The target was the uncharacterized protein RP600 homolog from Rickettsia rickettsii.

Target sequence: MSVQNICSTKAYDMLISNDNAFLVDVRTREEWQQVGIPHLDNKNKMLFLSWQLNKDFEDNFLSIINDKIHAIIFFLCRSGYRSFIAANFITNIGYKNCYNISDGFEGNNQDKGWKQNNLPWQF

Starting minibinder sequence: SNTFYINLAGEIITFTEKQMEELAQGLIKFFATGKPLTEDAFRAIAKSLEAFKGLTDDQIRDLKKEFV

Predicted starting complex, target first:
């Protein structure tokens, strides 16, 4: 029942190689607009759902993922902190294949993150 | 990595993945109460956990800002 941490480069490889893998960007709308967003060729695998510790986050997640409890789900935020809590929250609901992208979109004190690892992204 | 390196009030504090998981579970349990997560409520949650109880008020404020 523990969330697995994974770096952005490995998460990207799994996202493009697995039809049942999804990316959930939990940053704010302002961050998406001002910093950019990850790019996946298959847009159906990309979810934008700002992190909130409340029922609205749960309901919005479920409305999109539905009952795909076996889906591989990668949570992404700026630095891997918010996404860790979000991944744990969704795991507690019953999704057993949740991953935290621990280096985030913009990196942290340890690692560079999605953008600086030159993974696809756009404004 | 199984270790979080987090800048809290200008100091880099390390937490294991298990310690961060305990924080996450504490927050999720608080969510189930339906009460708002005020600064005081977050501080109480952090102070209830061995790895976090020694943090200063400024560090706890930054912790909430980074994770919530």
């Amino acid at each position: 029942m523990s969330v697995q941490n994974i770096c952005s480069t490995k998460a990207y490889d799994m996202l493009i190689s697995n039809d049942n893998a999804f990316l959930v960007d939990v940053r704010t709308r302002e961050e998406w607009q001002q910093v950019g967003i990850p790019h996946l060729d298959n847009k159906n695998k990309m979810l934008f759902l700002s992190w909130q510790l409340n029922k609205d986050f749960e309901d919005n997640f479920l409305s999109i993922i539905n009952d795909k409890i076996h889906a591989i789900i990668f949570f992404l935020c700026r630095s891997g902190y918010r996404s860790f809590i979000a991944a744990n929250f969704i795991t507690n609901i019953g999704y057993k294949n949740c991953y935290n992208i621990s280096d985030g979109f913009e990196g942290n004190n340890q690692d560079k993150g999605w953008k600086q690892n030159n993974l696809p992204w756009q404004f | 990595s199984n270790t979080f390196y987090i800048n809290l009030a200008g100091e880099i504090i390390t937490f294991t993945e298990k310690q961060m998981e305990e924080l996450a579970q504490g927050l999720i349990k608080f969510f189930a109460t339906g009460k708002p997560l005020t600064e005081d409520a977050f501080r109480a949650i952090a102070k209830s956990l061995e790895a976090f109880k020694g943090l200063t008020d400024d560090q706890i404020r930054d912790l909430k800002k980074e994770f919530v």

All structures and outcomes described here were computational predictions, and none was confirmed by experiment.

In round 1, the predicted outcome of I6R was a large loss of target engagement. I6, on the binder's first strand, had packed against target Y81, whereas arginine found no stable partner. Nearby binder F4 also lost its contacts with target Y81 and F84. A long, charged side chain probably made a poor substitute for a compact hydrophobic one beside the tyrosine ring.

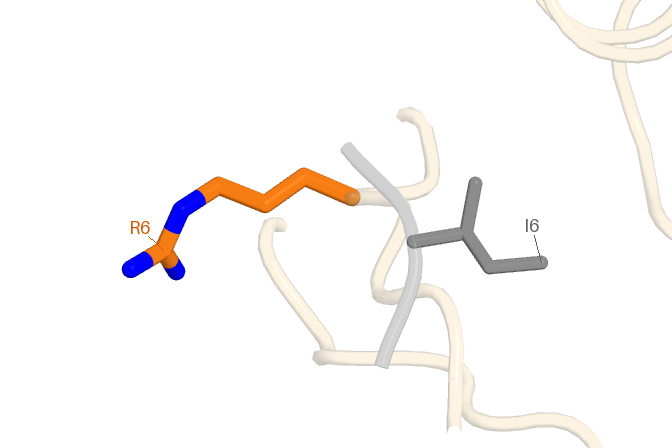
I6R, with the old binder laid onto the new pose and no target residue near enough to draw; close-ups show the old side chain in gray, the new in orange and target residues in blue. Each close-up shows one of several predicted models, with close polar atoms joined by dashes; the text goes by what most predictions agree on, which may be fewer bonds.

Judged against the baseline, still the starting design, F4I in round 2 conferred essentially no change in predicted binding. The first-strand phenylalanine had rested against target Y81 and F84, while isoleucine only grazed target Y81 and Q110. A sizeable aliphatic group apparently sufficed despite the thinner contact, but it was not adopted.

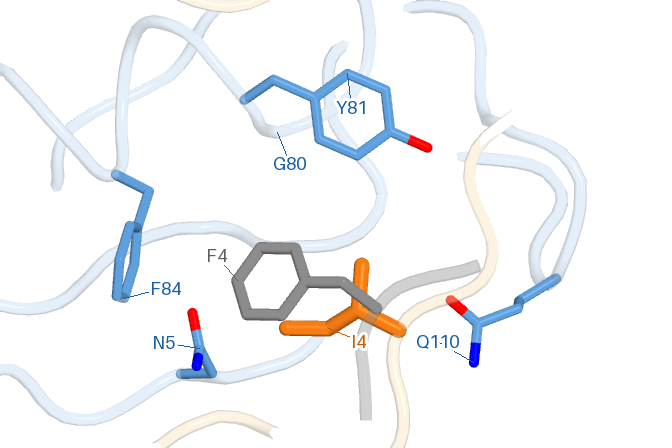
F4I with target N5, G80, Y81, F84 and Q110.

In round 3, A24L severely hindered modelled binding. The alanine, on the binder's first helix, had sat against target N88, and with leucine the binder could not be placed reliably. The helix may have approached the target too closely there to admit a bulky side chain.

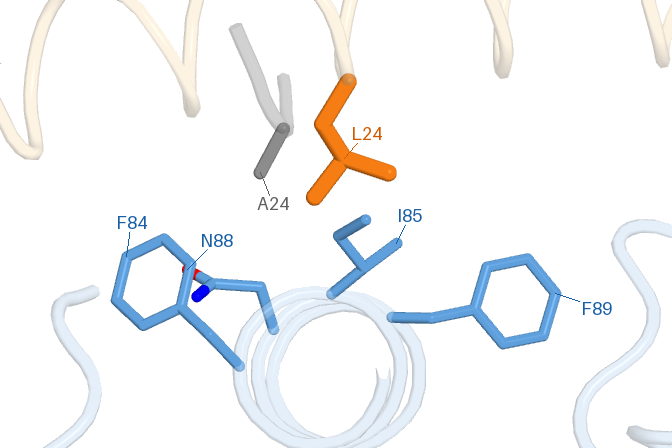
A24L with target F84, I85, N88 and F89.

The effect of V68A on predicted binding in round 4 was a reduction. The binder's terminal valine had brushed target W51, and alanine kept no consistent contact. Even this marginal hydrophobic contact may have been useful, and new packing between binder A24 and target F84 did not compensate.

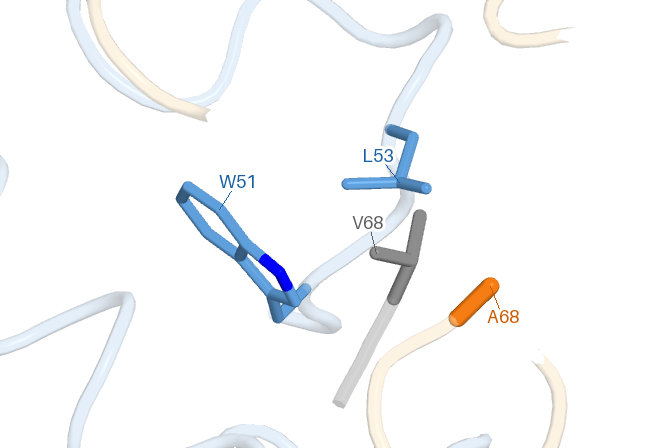
V68A with target W51 and L53.

Round 5 assessed E17K, and the binder was predicted to outperform the baseline. Like the glutamate before it, this first-helix lysine packed on target F84, but it also hydrogen-bonded to target S2 and the backbone of target V3. Further hydrogen bonds linked binder E21 to target S2 and the backbone of binder S1 to target N5, while those to target Q110 and N92 disappeared. Lysine plausibly suited the site because its hydrocarbon stem could cover the ring while its amine reached the start of the target chain. E17K was carried forward.

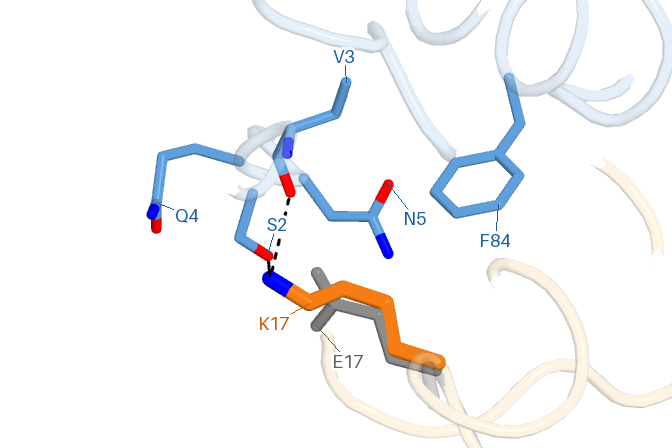
E17K with target S2, V3, Q4, N5 and F84.

In round 6, the computed outcome of F4V was a large loss of engagement. Valine only skimmed target Y81 and N108, the binder shifted, and the backbone of binder Y5 lost its hydrogen bonds to target Y81 and N109. A new salt bridge between binder K17 and target D111 did not rescue it. Valine was probably too small to keep the strand seated.

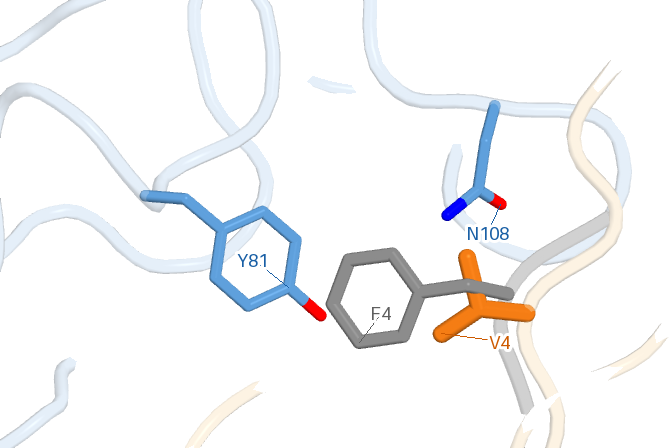
F4V with target Y81 and N108, the old binder laid onto the new pose.

Judged against the baseline, F4A in round 7 conferred greatly diminished predicted binding. Alanine gave up target F84 and scarcely reached target Y81. The binder again slid, losing the same strand hydrogen bonds, which suggested that side-chain bulk at position 4 supported the backbone contacts next door.

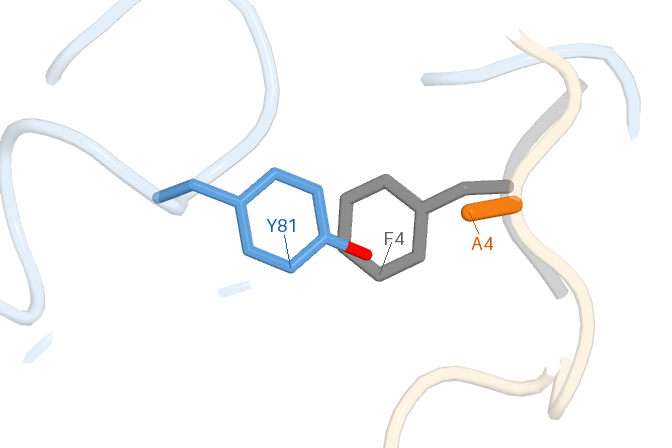
F4A with target Y81, the old binder laid onto the new pose.

In round 8, I6K strongly hindered modelled binding. The packing on target Y81 vanished, lysine made no lasting contact, and the binder adopted a different pose. As with arginine, the cost of removing water from a charged group may have kept it out of the site.

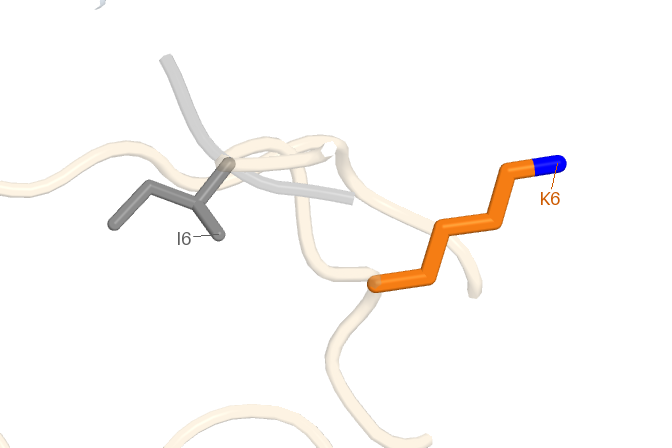
I6K, with the old binder laid onto the new pose and no target residue near enough to draw.

The effect of S1M on predicted binding in round 9 was neutral. The binder's first residue lost its backbone hydrogen bond to target N5, and methionine formed nothing steady in its place. That bond, at a presumably mobile chain end, appeared dispensable. The baseline kept serine.

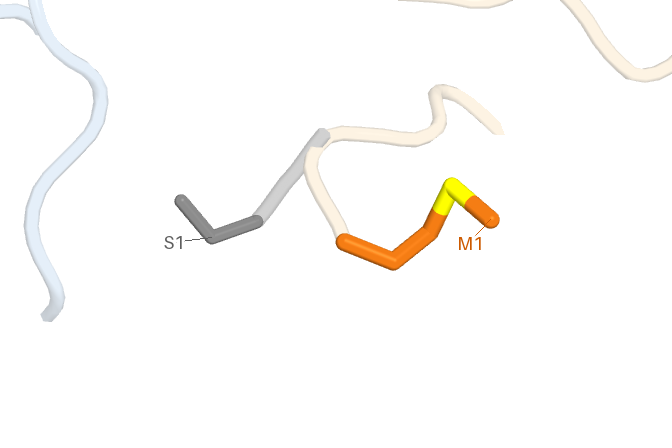
S1M, with the old binder laid onto the new pose and no target residue within drawing range.

Round 10 assessed F67H, and the modelled binder performed like the baseline. On the binder's third helix, phenylalanine had packed against target Y81 and I85 and made a backbone hydrogen bond to target W51. Histidine retained only the tyrosine contact, and neighboring binder E66 lost its packing on that residue. The phenyl ring thus seemed to contribute less than its contacts implied, although the mutation was not kept.

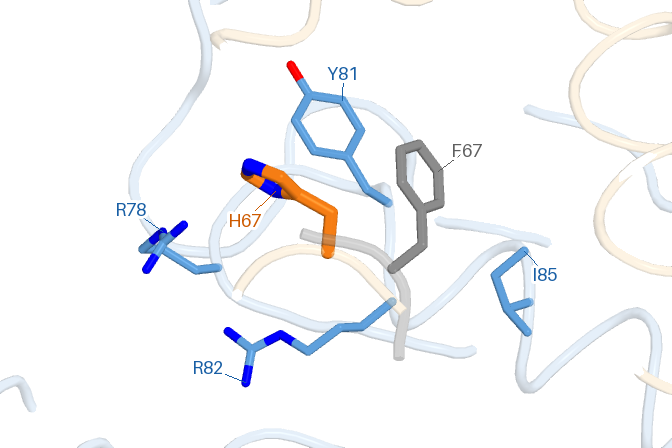
F67H with target R78, Y81, R82 and I85.

In round 11, the predicted outcome of E21D was a large loss of engagement. The first-helix glutamate had lain against target F84 while hydrogen-bonding to target S2. Aspartate instead bonded to target Y81, in a shifted pose that separated binder F4 from target F84. Because the charge was unchanged, the likely cause was reach: aspartate is shorter by one methylene group.

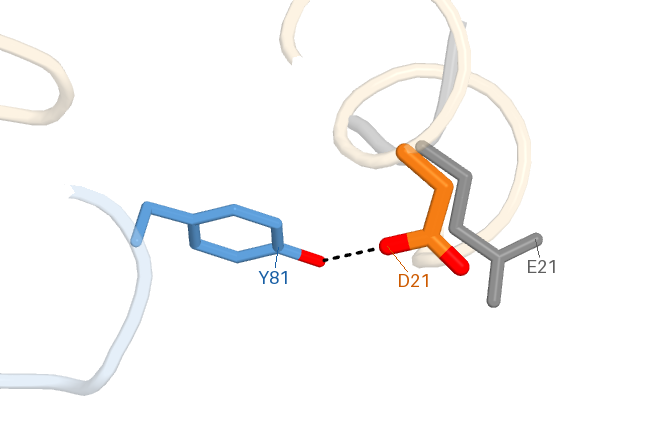
E21D with target Y81, the old binder laid onto the new pose.

Judged against the baseline, F31A in round 12 conferred improved predicted binding. This first-helix phenylalanine had contacted target L53, N54, K55 and F89, of which alanine kept only L53. Meanwhile, target N92 regained a hydrogen bond with binder Q25 and lost its packing with binder I28. The contacts did not readily explain the gain, although the ring may have crowded a partly polar patch. The baseline became E17K+F31A.

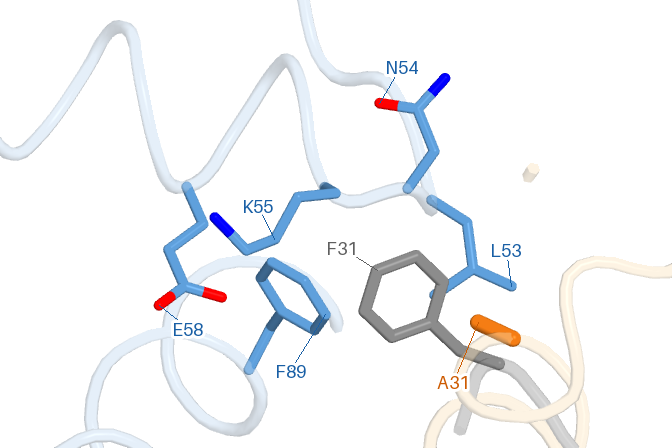
F31A with target L53, N54, K55, E58 and F89.

In round 13, N7Q was predicted to be binding-neutral. Both amides, projecting from the binder's first strand, made only glancing contact with target N109. The extra length evidently found no new partner, and asparagine stayed.

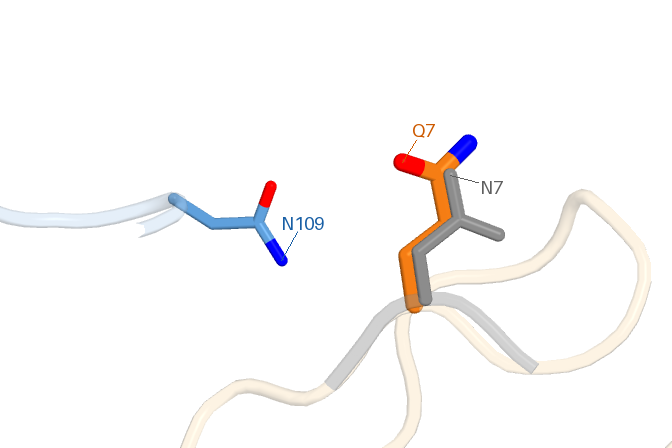
N7Q with target N109.

The effect of I6W on computed binding in round 14 was a large reduction. Tryptophan still packed on target Y81, but backbone hydrogen bonds were lost from binder Y5 to target N109 and from binder F67 to target W51. Together with the arginine and lysine results, this suggested that position 6 needed modest size as well as hydrophobicity.

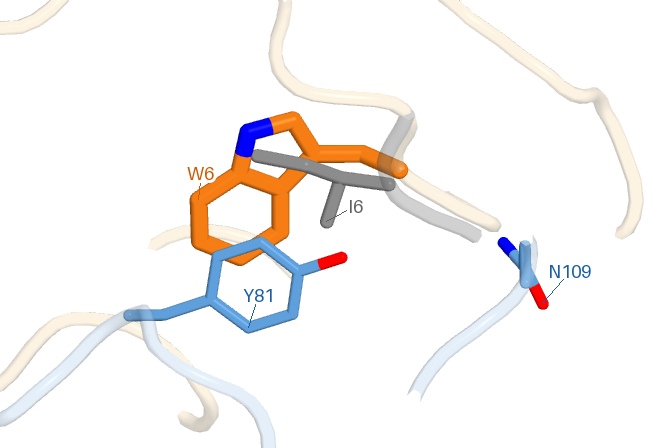
I6W with target Y81 and N109.

Round 15 assessed L27H, and the binder was predicted to underperform the baseline by a wide margin. The first-helix leucine had lightly touched target L53, whereas histidine lightly touched target I85, and binder F67 lost its backbone bond to target W51. Such faint direct contacts hardly accounted for the drop. A polar ring may instead have disturbed the hydrophobic packing that positioned the binder's helices.

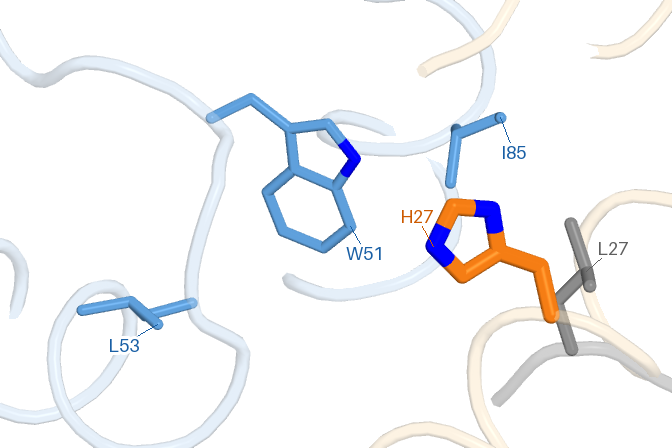
L27H with target W51, L53 and I85.

In round 16, the modelled outcome of F4S was a large loss of engagement. Serine replaced the packing on target Y81 and F84 with a hydrogen bond to that tyrosine. The pose shifted, and target Y81 lost both its backbone bond with binder Y5 and its packing with binder I6. A small polar group seemed no more able than valine or alanine to replace hydrophobic bulk.

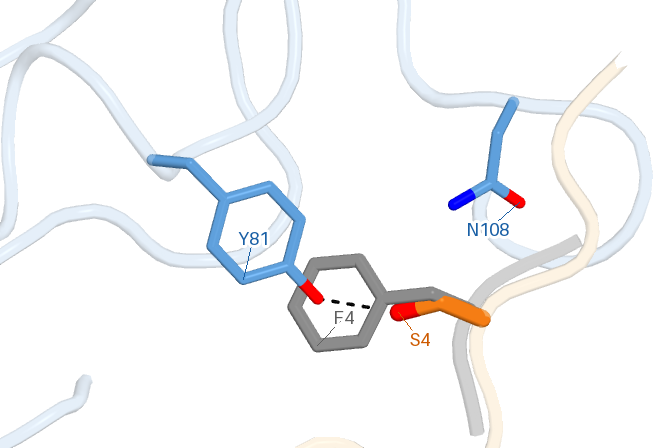
F4S with target Y81 and N108, the old binder laid onto the new pose.

Judged against the baseline, F67V in round 17 conferred improved predicted binding. Valine relinquished target Y81 but preserved the packing on target I85 and the backbone bond to target W51, both of which histidine had lost. Binder L27 now packed on target L53, and target N92 exchanged its hydrogen bond with binder Q25 for packing with binder I28. The smaller hydrophobic side chain may have let the helices settle more snugly, and it was retained.

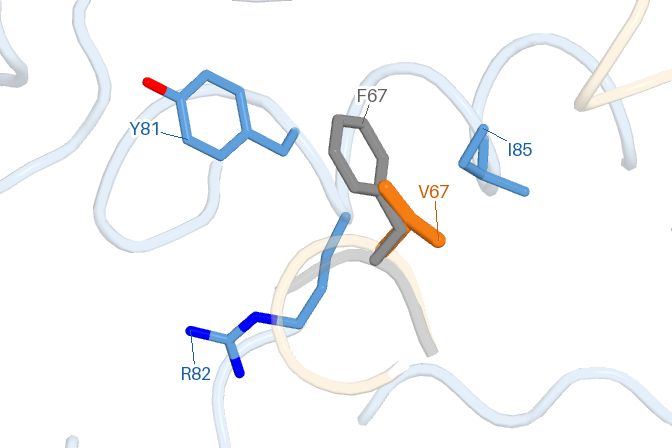
F67V with target Y81, R82 and I85.

The best design overall was E17K+F31A+F67V, which ranked far above the starting design and had a confidently predicted interface.

Final sequence: SNTFYINLAGEIITFTKKQMEELAQGLIKFAATGKPLTEDAFRAIAKSLEAFKGLTDDQIRDLKKEVV

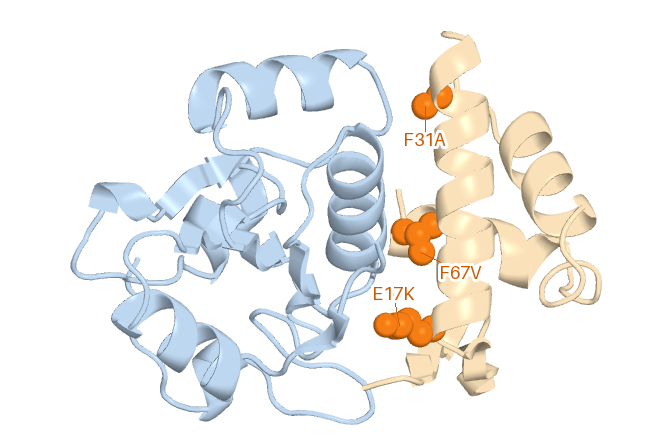
The final complex, with the target in pale blue, the binder in pale orange and side chains that differ from the start as orange spheres.

Taken together, the predictions favored a binder that covered target Y81 and F84 with well-fitted side chains. On the binder's first strand, that meant a large hydrophobic residue at position 4 and isoleucine at 6, flanking the backbone hydrogen bonds of Y5. On its first helix, they favored lysine at 17 and glutamate at 21, both long enough to pack on target F84 while bonding near the start of the target chain. They also preferred alanine at binder positions 24 and 31, leucine at 27, and valine at 67 and 68. They disfavored small residues at 4, positive charge or a bulky ring at 6, a shortened acid at 21, added bulk at 24 and a polar ring at 27.